# Side-chain edits in a minibinder against a Fusobacterium FMN-binding protein

The target is an FMN-binding domain-containing protein from Fusobacterium, and the binder is a 93-residue minibinder with three helices. All structures and binding changes here are computed, not measured.

Target sequence: MKKLKSLMAISFVVLSLGGFAADKMYEATAEAKGYNEEGVPIVLTVKAIKKDGKVVVTDIVAKHQETDKVGGTAIEQLIEEVKTKQNYNKLDSVAGATSTSAGFRRAIRNAVKDIEKQN

Starting design: SPALLYFFIVAQTKLKKIVKETQETGDPLKGVKKLLKDLEKDIKEMKKLVKELEKEYKDDPKELKQIRKDGKEILKAMKAKEKVLKKIEKEAN

The starting design covers two target regions. The first is a largely hydrophobic N-terminal helix and the loop after it. Binder K16, V19, P28, V32, L35, V84, L85 and I88 line that helix, while binder Q12, Q23 and K81 supply hydrogen bonds.

The second comprises target strands and neighbouring residues. Binder L5 and I9 reach from target F20 to strand residues V56 and I49, respectively. Binder Y6 rests against target T58, K83 and T84, and binder E63 forms a salt bridge with target K54. Each variant is built on the running best, initially this design.

1. The model estimates that A3T/Y6S/T22W/L85V diminishes binding. Beforehand, binder A3 touches target K85, T22 grazes target L7, and L85 meets target V13. Serine also removes the binder's Y6 ring from its three-residue patch. The variant cannot be placed reliably, and no single edit can be blamed.

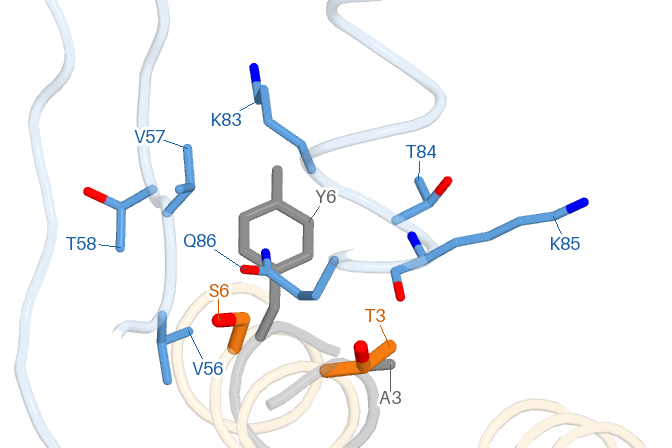
Y6S and A3T are laid onto the earlier pose near target T58, K83, T84 and K85, with old side chains gray, new ones orange and target residues blue. These views use one predicted model apiece and draw its polar contacts as dashes; a bond that most other predictions lack is treated as absent in the text.

2. After V84A, the binder is predicted to gain affinity over the running best. Both side chains touch target V13, so the contacts do not explain the gain, though alanine generally suits a helix better than valine. The edit is carried forward.

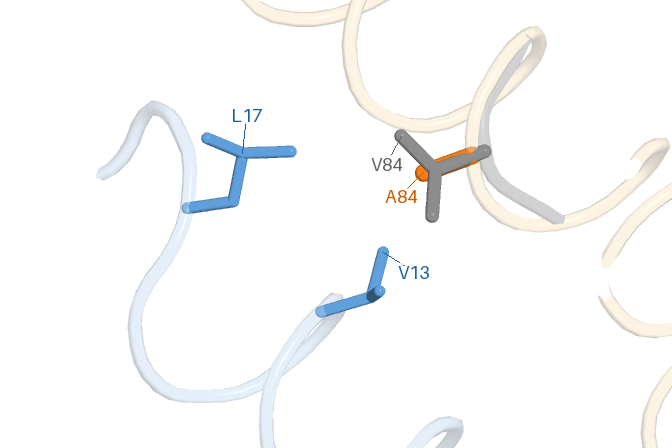
V84A is shown with target V13 and L17.

3. The binder with I88Y is expected to underperform the running best by a wide margin. Isoleucine sits against target A9 and I10, whereas the tyrosine variant has no dependable pose. A large, polar-tipped ring may not fit this close helix contact.

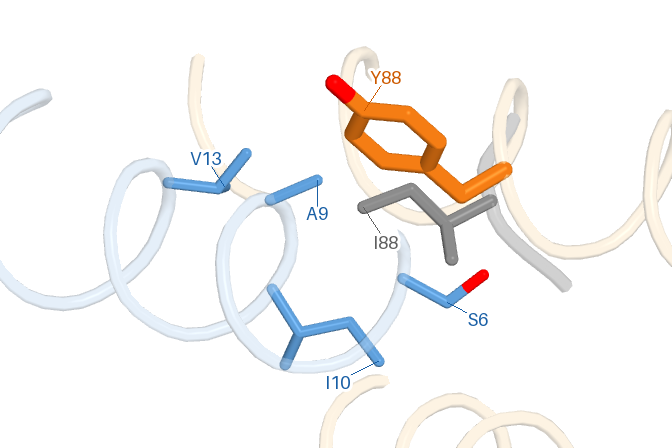
I88Y is shown with target S6, A9, I10 and V13.

4. The K16M/K81T variant's modelled grip is far looser than before. In the running best, binder K16 touches target L15, while K81 lies along target V13, V14, L17 and G18 and hydrogen-bonds to the L17 backbone. Threonine probably lacks that reach, but the new pose is uncertain and the edits are not separated.

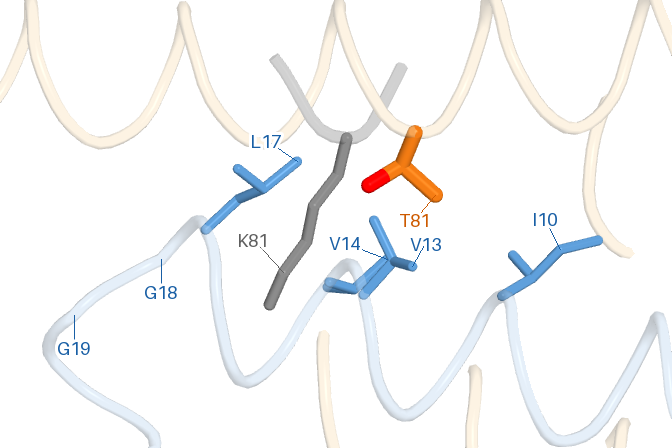
K81T is shown with target V13, V14, L17 and G18.

5. On this prediction, I9A would make binding much weaker. Isoleucine contacts target I49, and with alanine no trustworthy pose emerges. The likely cost is lost hydrophobic packing against the strand.

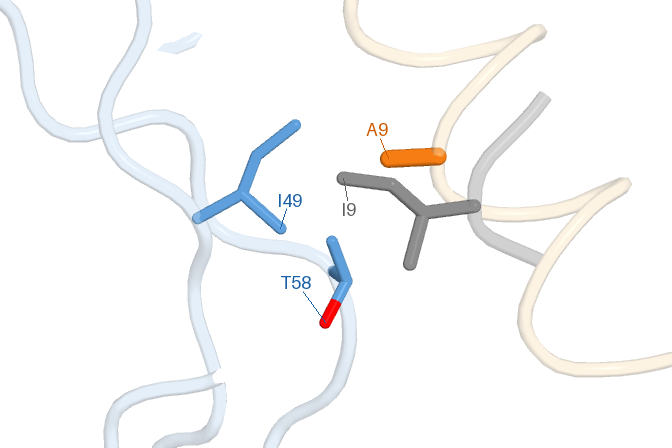
I9A is shown with target I49 and T58.

6. The model estimates that L5T/A84L boosts binding greatly. Threonine keeps leucine's contacts with target F20 and V56 but here drops K51, and binder position 84 still touches target V13. Binder V19 gains target L15, while binder Q12 loses its hydrogen bond and K81 some packing. These shifts do not readily explain so large a gain. Both edits are carried forward.

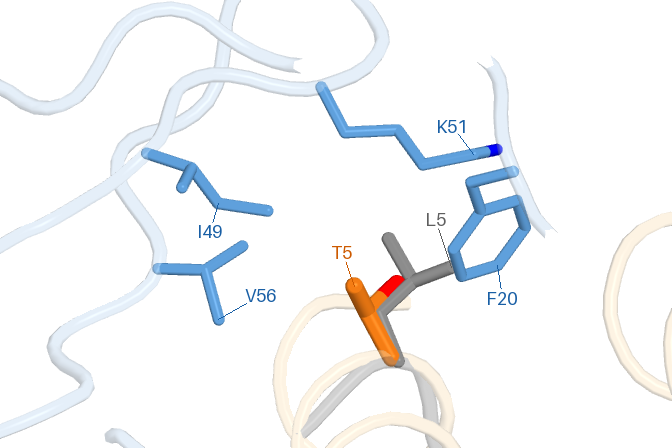
L5T is shown with target F20, I49, K51 and V56.

7. After I74F, the binder shows a computed gain in affinity. Isoleucine has no stable target contact, but phenylalanine reaches target K51, plausibly lying against the lysine's hydrocarbon stem. Binder K81 also gains a hydrogen bond to the target V14 backbone, while F8 leaves target G19. F74 joins the running best.

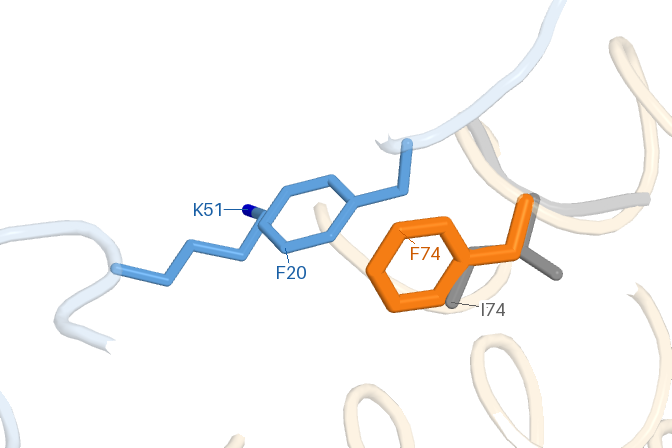
I74F is shown with target F20 and K51.

8. The binder with T5I/I88L is predicted to fall far short of the running best. Position 5 touches target F20, K51 and V56 before and after, and position 88 keeps target A9 and I10. Despite some gains elsewhere, binder I9, Q66 and D70 lose their links to target I49, D52 and K51, respectively. Small changes in shape may thus disturb other parts of an interface.

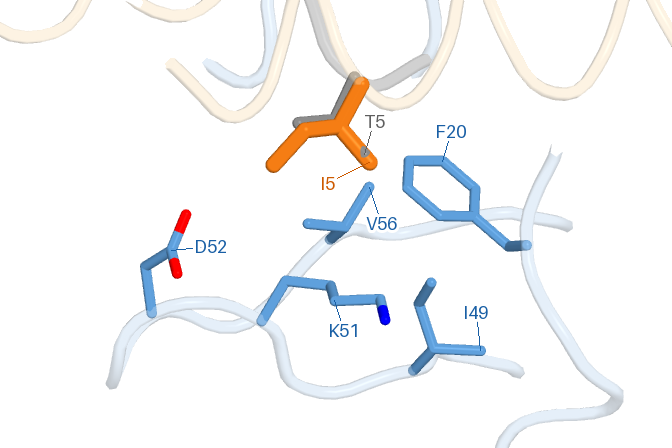
T5I is shown with target F20, I49, K51, D52 and V56.

9. The V19L variant's predicted grip is about the same as before. Leucine keeps valine's contacts with target S11, V14 and L15 and adds I10, while binder K81 loses target G18. An added contact need not bring a net gain, and the running best stands.

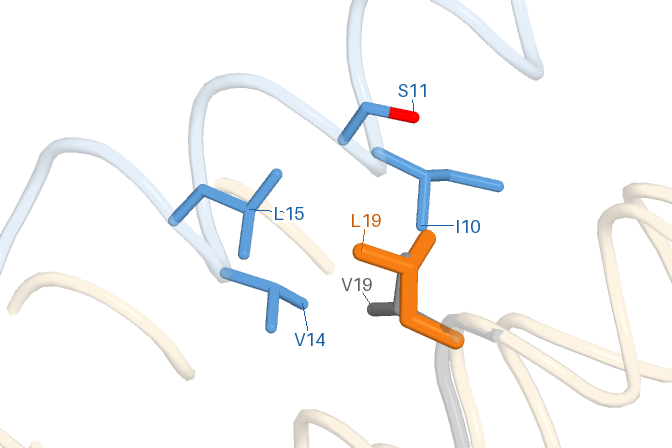
V19L is shown with target I10, S11, V14 and L15.

10. On this prediction, F8R/F74Y would leave binding essentially unchanged. The two phenylalanines touch target F20 and K51, respectively, and neither replacement holds a steady contact. Gains elsewhere may compensate, including a hydrogen bond from binder Q12 to the target V14 backbone. Neither edit is kept.

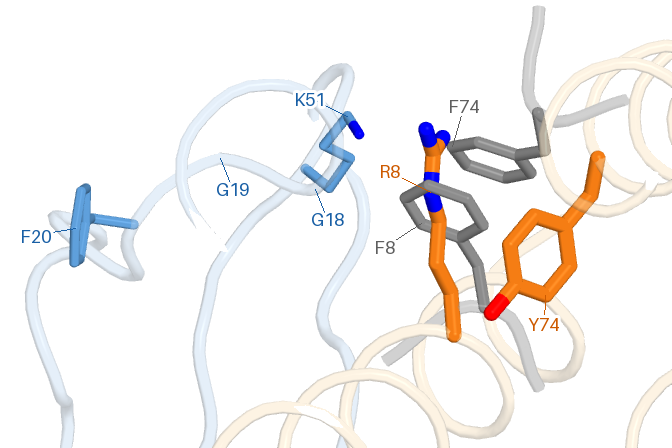
F8R and F74Y are shown with target G19, F20 and K51.

11. The model estimates that Q66D does not appreciably change binding. Glutamine hydrogen-bonds to target D52. Aspartate instead pairs with target K54 but sits near the like-charged D52. Binder K69 similarly gains attraction to target D52 and repulsion from K51. The effects may cancel, and the running best stands.

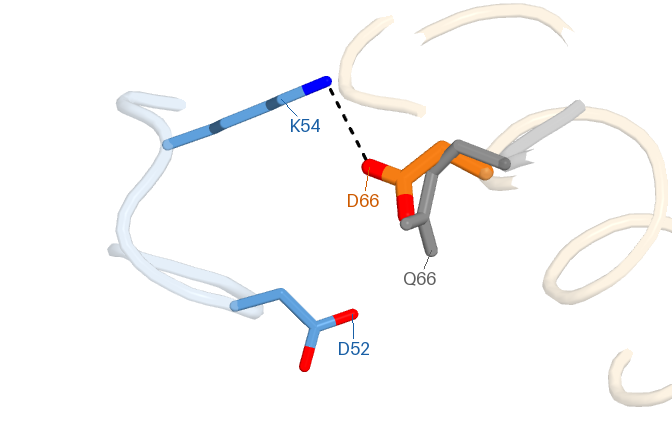
Q66D is shown with target D52 and K54.

12. After T5M/E73M/I88Y/A92T, a large loss in affinity is expected. The edits lengthen binder T5 beside target F20 and V56, remove E73's charge from a salt bridge with target K51, and enlarge A92 near target S6. No reliable pose results. I88Y, damaging alone in variant 3, is a plausible contributor.

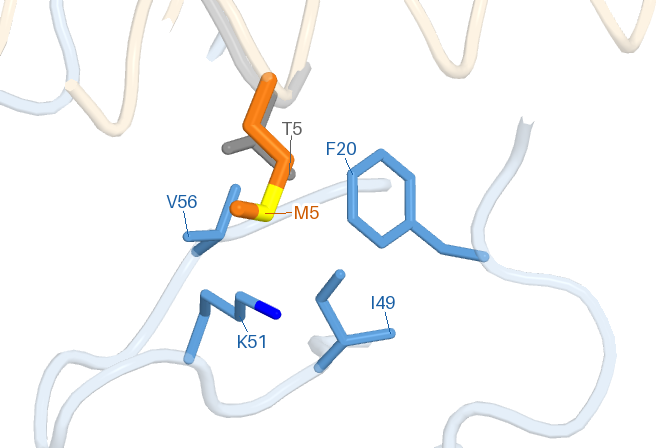
T5M is shown with target F20, I49, K51 and V56.

13. The binder with E63V/D70P/K81R/L84Q is modelled to do far worse than the running best. It gives up the acids that pair with target K54 and K51, replaces a lysine bonded to the target backbone, and puts a polar group beside target V13. Proline may also distort the binder's third helix. With the pose unresolved, these causes cannot be separated.

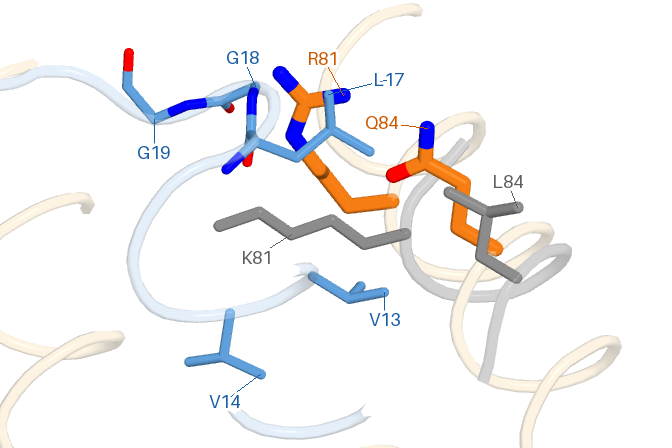
K81R and L84Q are laid onto the earlier pose near target V13, V14, L17 and G18.

14. The G26L/A92L variant's computed grip is neither clearly tighter nor looser. Both original residues only skim the target. Binder L26 makes a backbone hydrogen bond to target K3 and L92 meets target S6, while V32 loses target I10. These peripheral contacts seem to add little, and the edits are dropped.

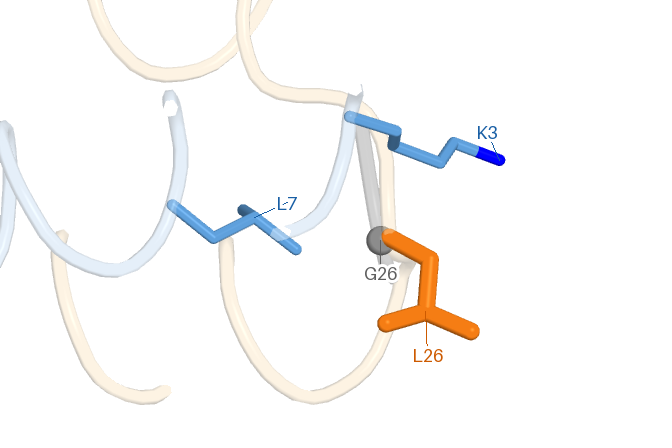
G26L is shown with target K3 and L7.

15. On this prediction, K16M/D70N/E73R/K81R would make binding much weaker. Binder D70 and E73 both pair with target K51, so neutralizing one and reversing the other probably hurts. The lysines touching target L15 and the V14 and L17 backbone are replaced too. The model finds no convincing placement, leaving the cause open.

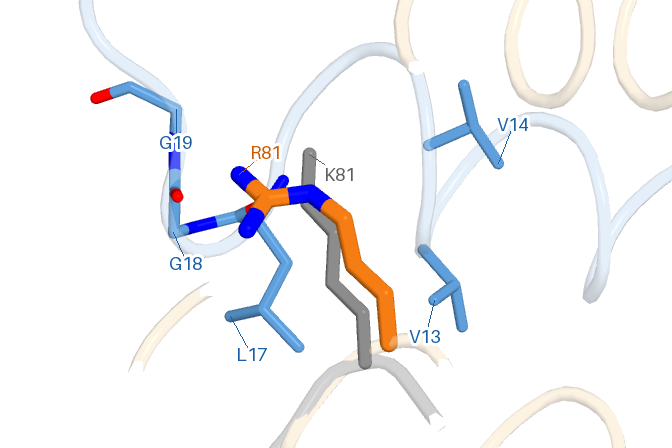
K81R is laid onto the earlier pose near target V13, V14, L17 and G18.

16. The model estimates that I9K/E63R sharply diminishes binding. Binder I9 nestles against target F20 and I49, whereas lysine only brushes F20. Arginine at 63 loses the salt bridge to target K54 and finds no lasting partner. Positive charge seems ill suited to both sites, one hydrophobic and the other already positive.

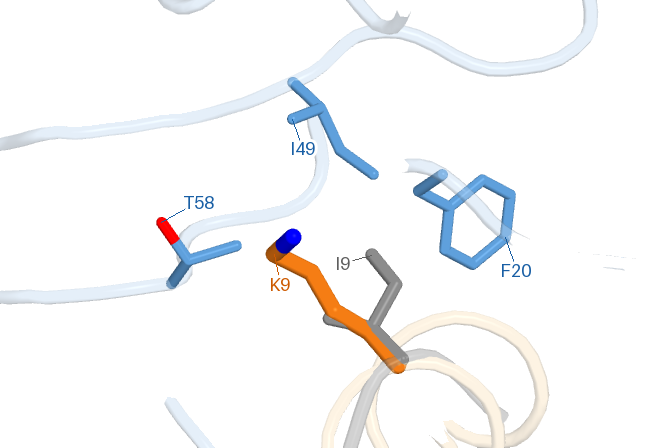
I9K is shown with target F20, I49 and T58.

17. After V19L/Q23L/Q66D/L84A, the binder is predicted to gain affinity. Binder L23 trades a hydrogen bond with target S11 for packing against L7, and L19 adds target I10. Binder D66 and K69 pair with target K54 and D52, respectively, while A84 retains target V13. V19L and Q66D were each neutral alone, which points to Q23L, L84A or the combination. All four are carried forward.

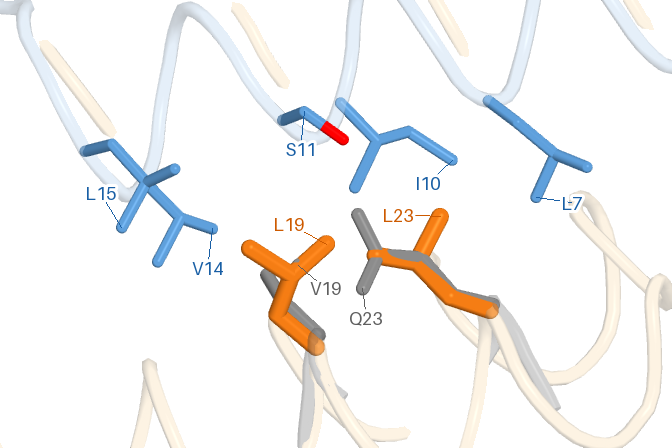
V19L and Q23L are shown with target L7, I10, S11, V14 and L15.

18. The binder with P2A/L23K is expected to underperform the running best. Alanine keeps proline's contact with target Q86 and exchanges K54 for V56. Lysine loses target L7 and scarcely reaches S11, and binder Q12 loses a hydrogen bond to the target F20 backbone. Lost hydrophobic packing may contribute, though neither edit is tested alone.

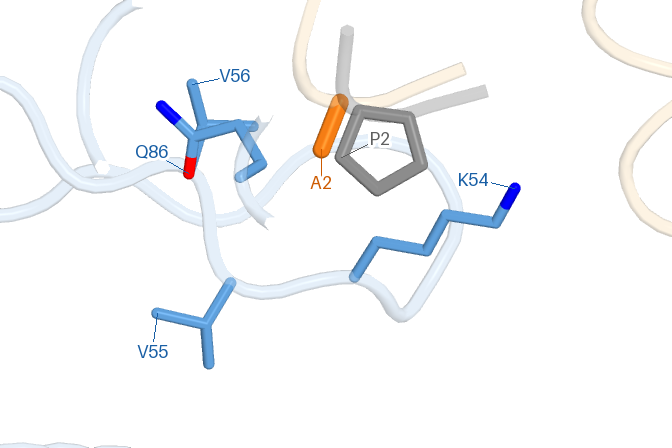
P2A is shown with target K54, V56 and Q86.

The overall best is variant 17, which differs from the start by L5T/V19L/Q23L/Q66D/I74F/V84A and is predicted to bind far better, with a confidently modelled interface.

Final design: SPALTYFFIVAQTKLKKILKETLETGDPLKGVKKLLKDLEKDIKEMKKLVKELEKEYKDDPKELKDIRKDGKEFLKAMKAKEKALKKIEKEAN

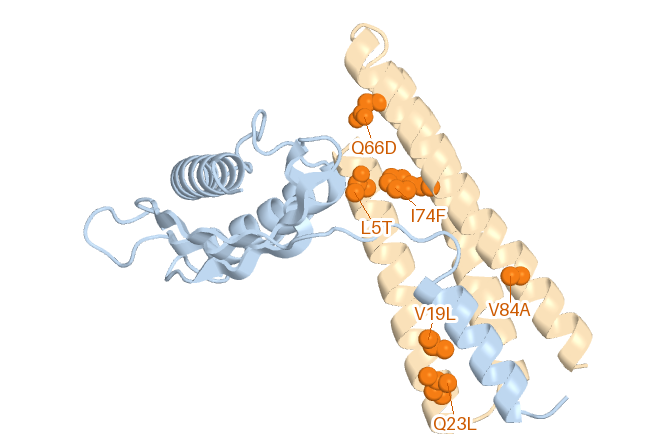
The final complex is shown with the target pale blue, the binder pale orange and side chains that differ from the start as orange spheres.

Along the target's N-terminal helix, the predictions favor a mostly aliphatic binder surface: leucines at 19, 23, 35 and 85, isoleucine at 88, and alanine or leucine at 84. They also favor keeping binder K16 and the backbone-bonding K81, although these are only ever changed alongside other edits.

Around target F20 and the strands, they favor binder I9 and F74, with T5 and Y6 supported less directly. Acids at binder 63, 70 and 73 complement target K54 and K51. The clearest things to avoid are shrinking position 9 to alanine and placing tyrosine at 88. Combined edits also argue against lysine at 9 or 23, removing those acids, and proline within the third helix.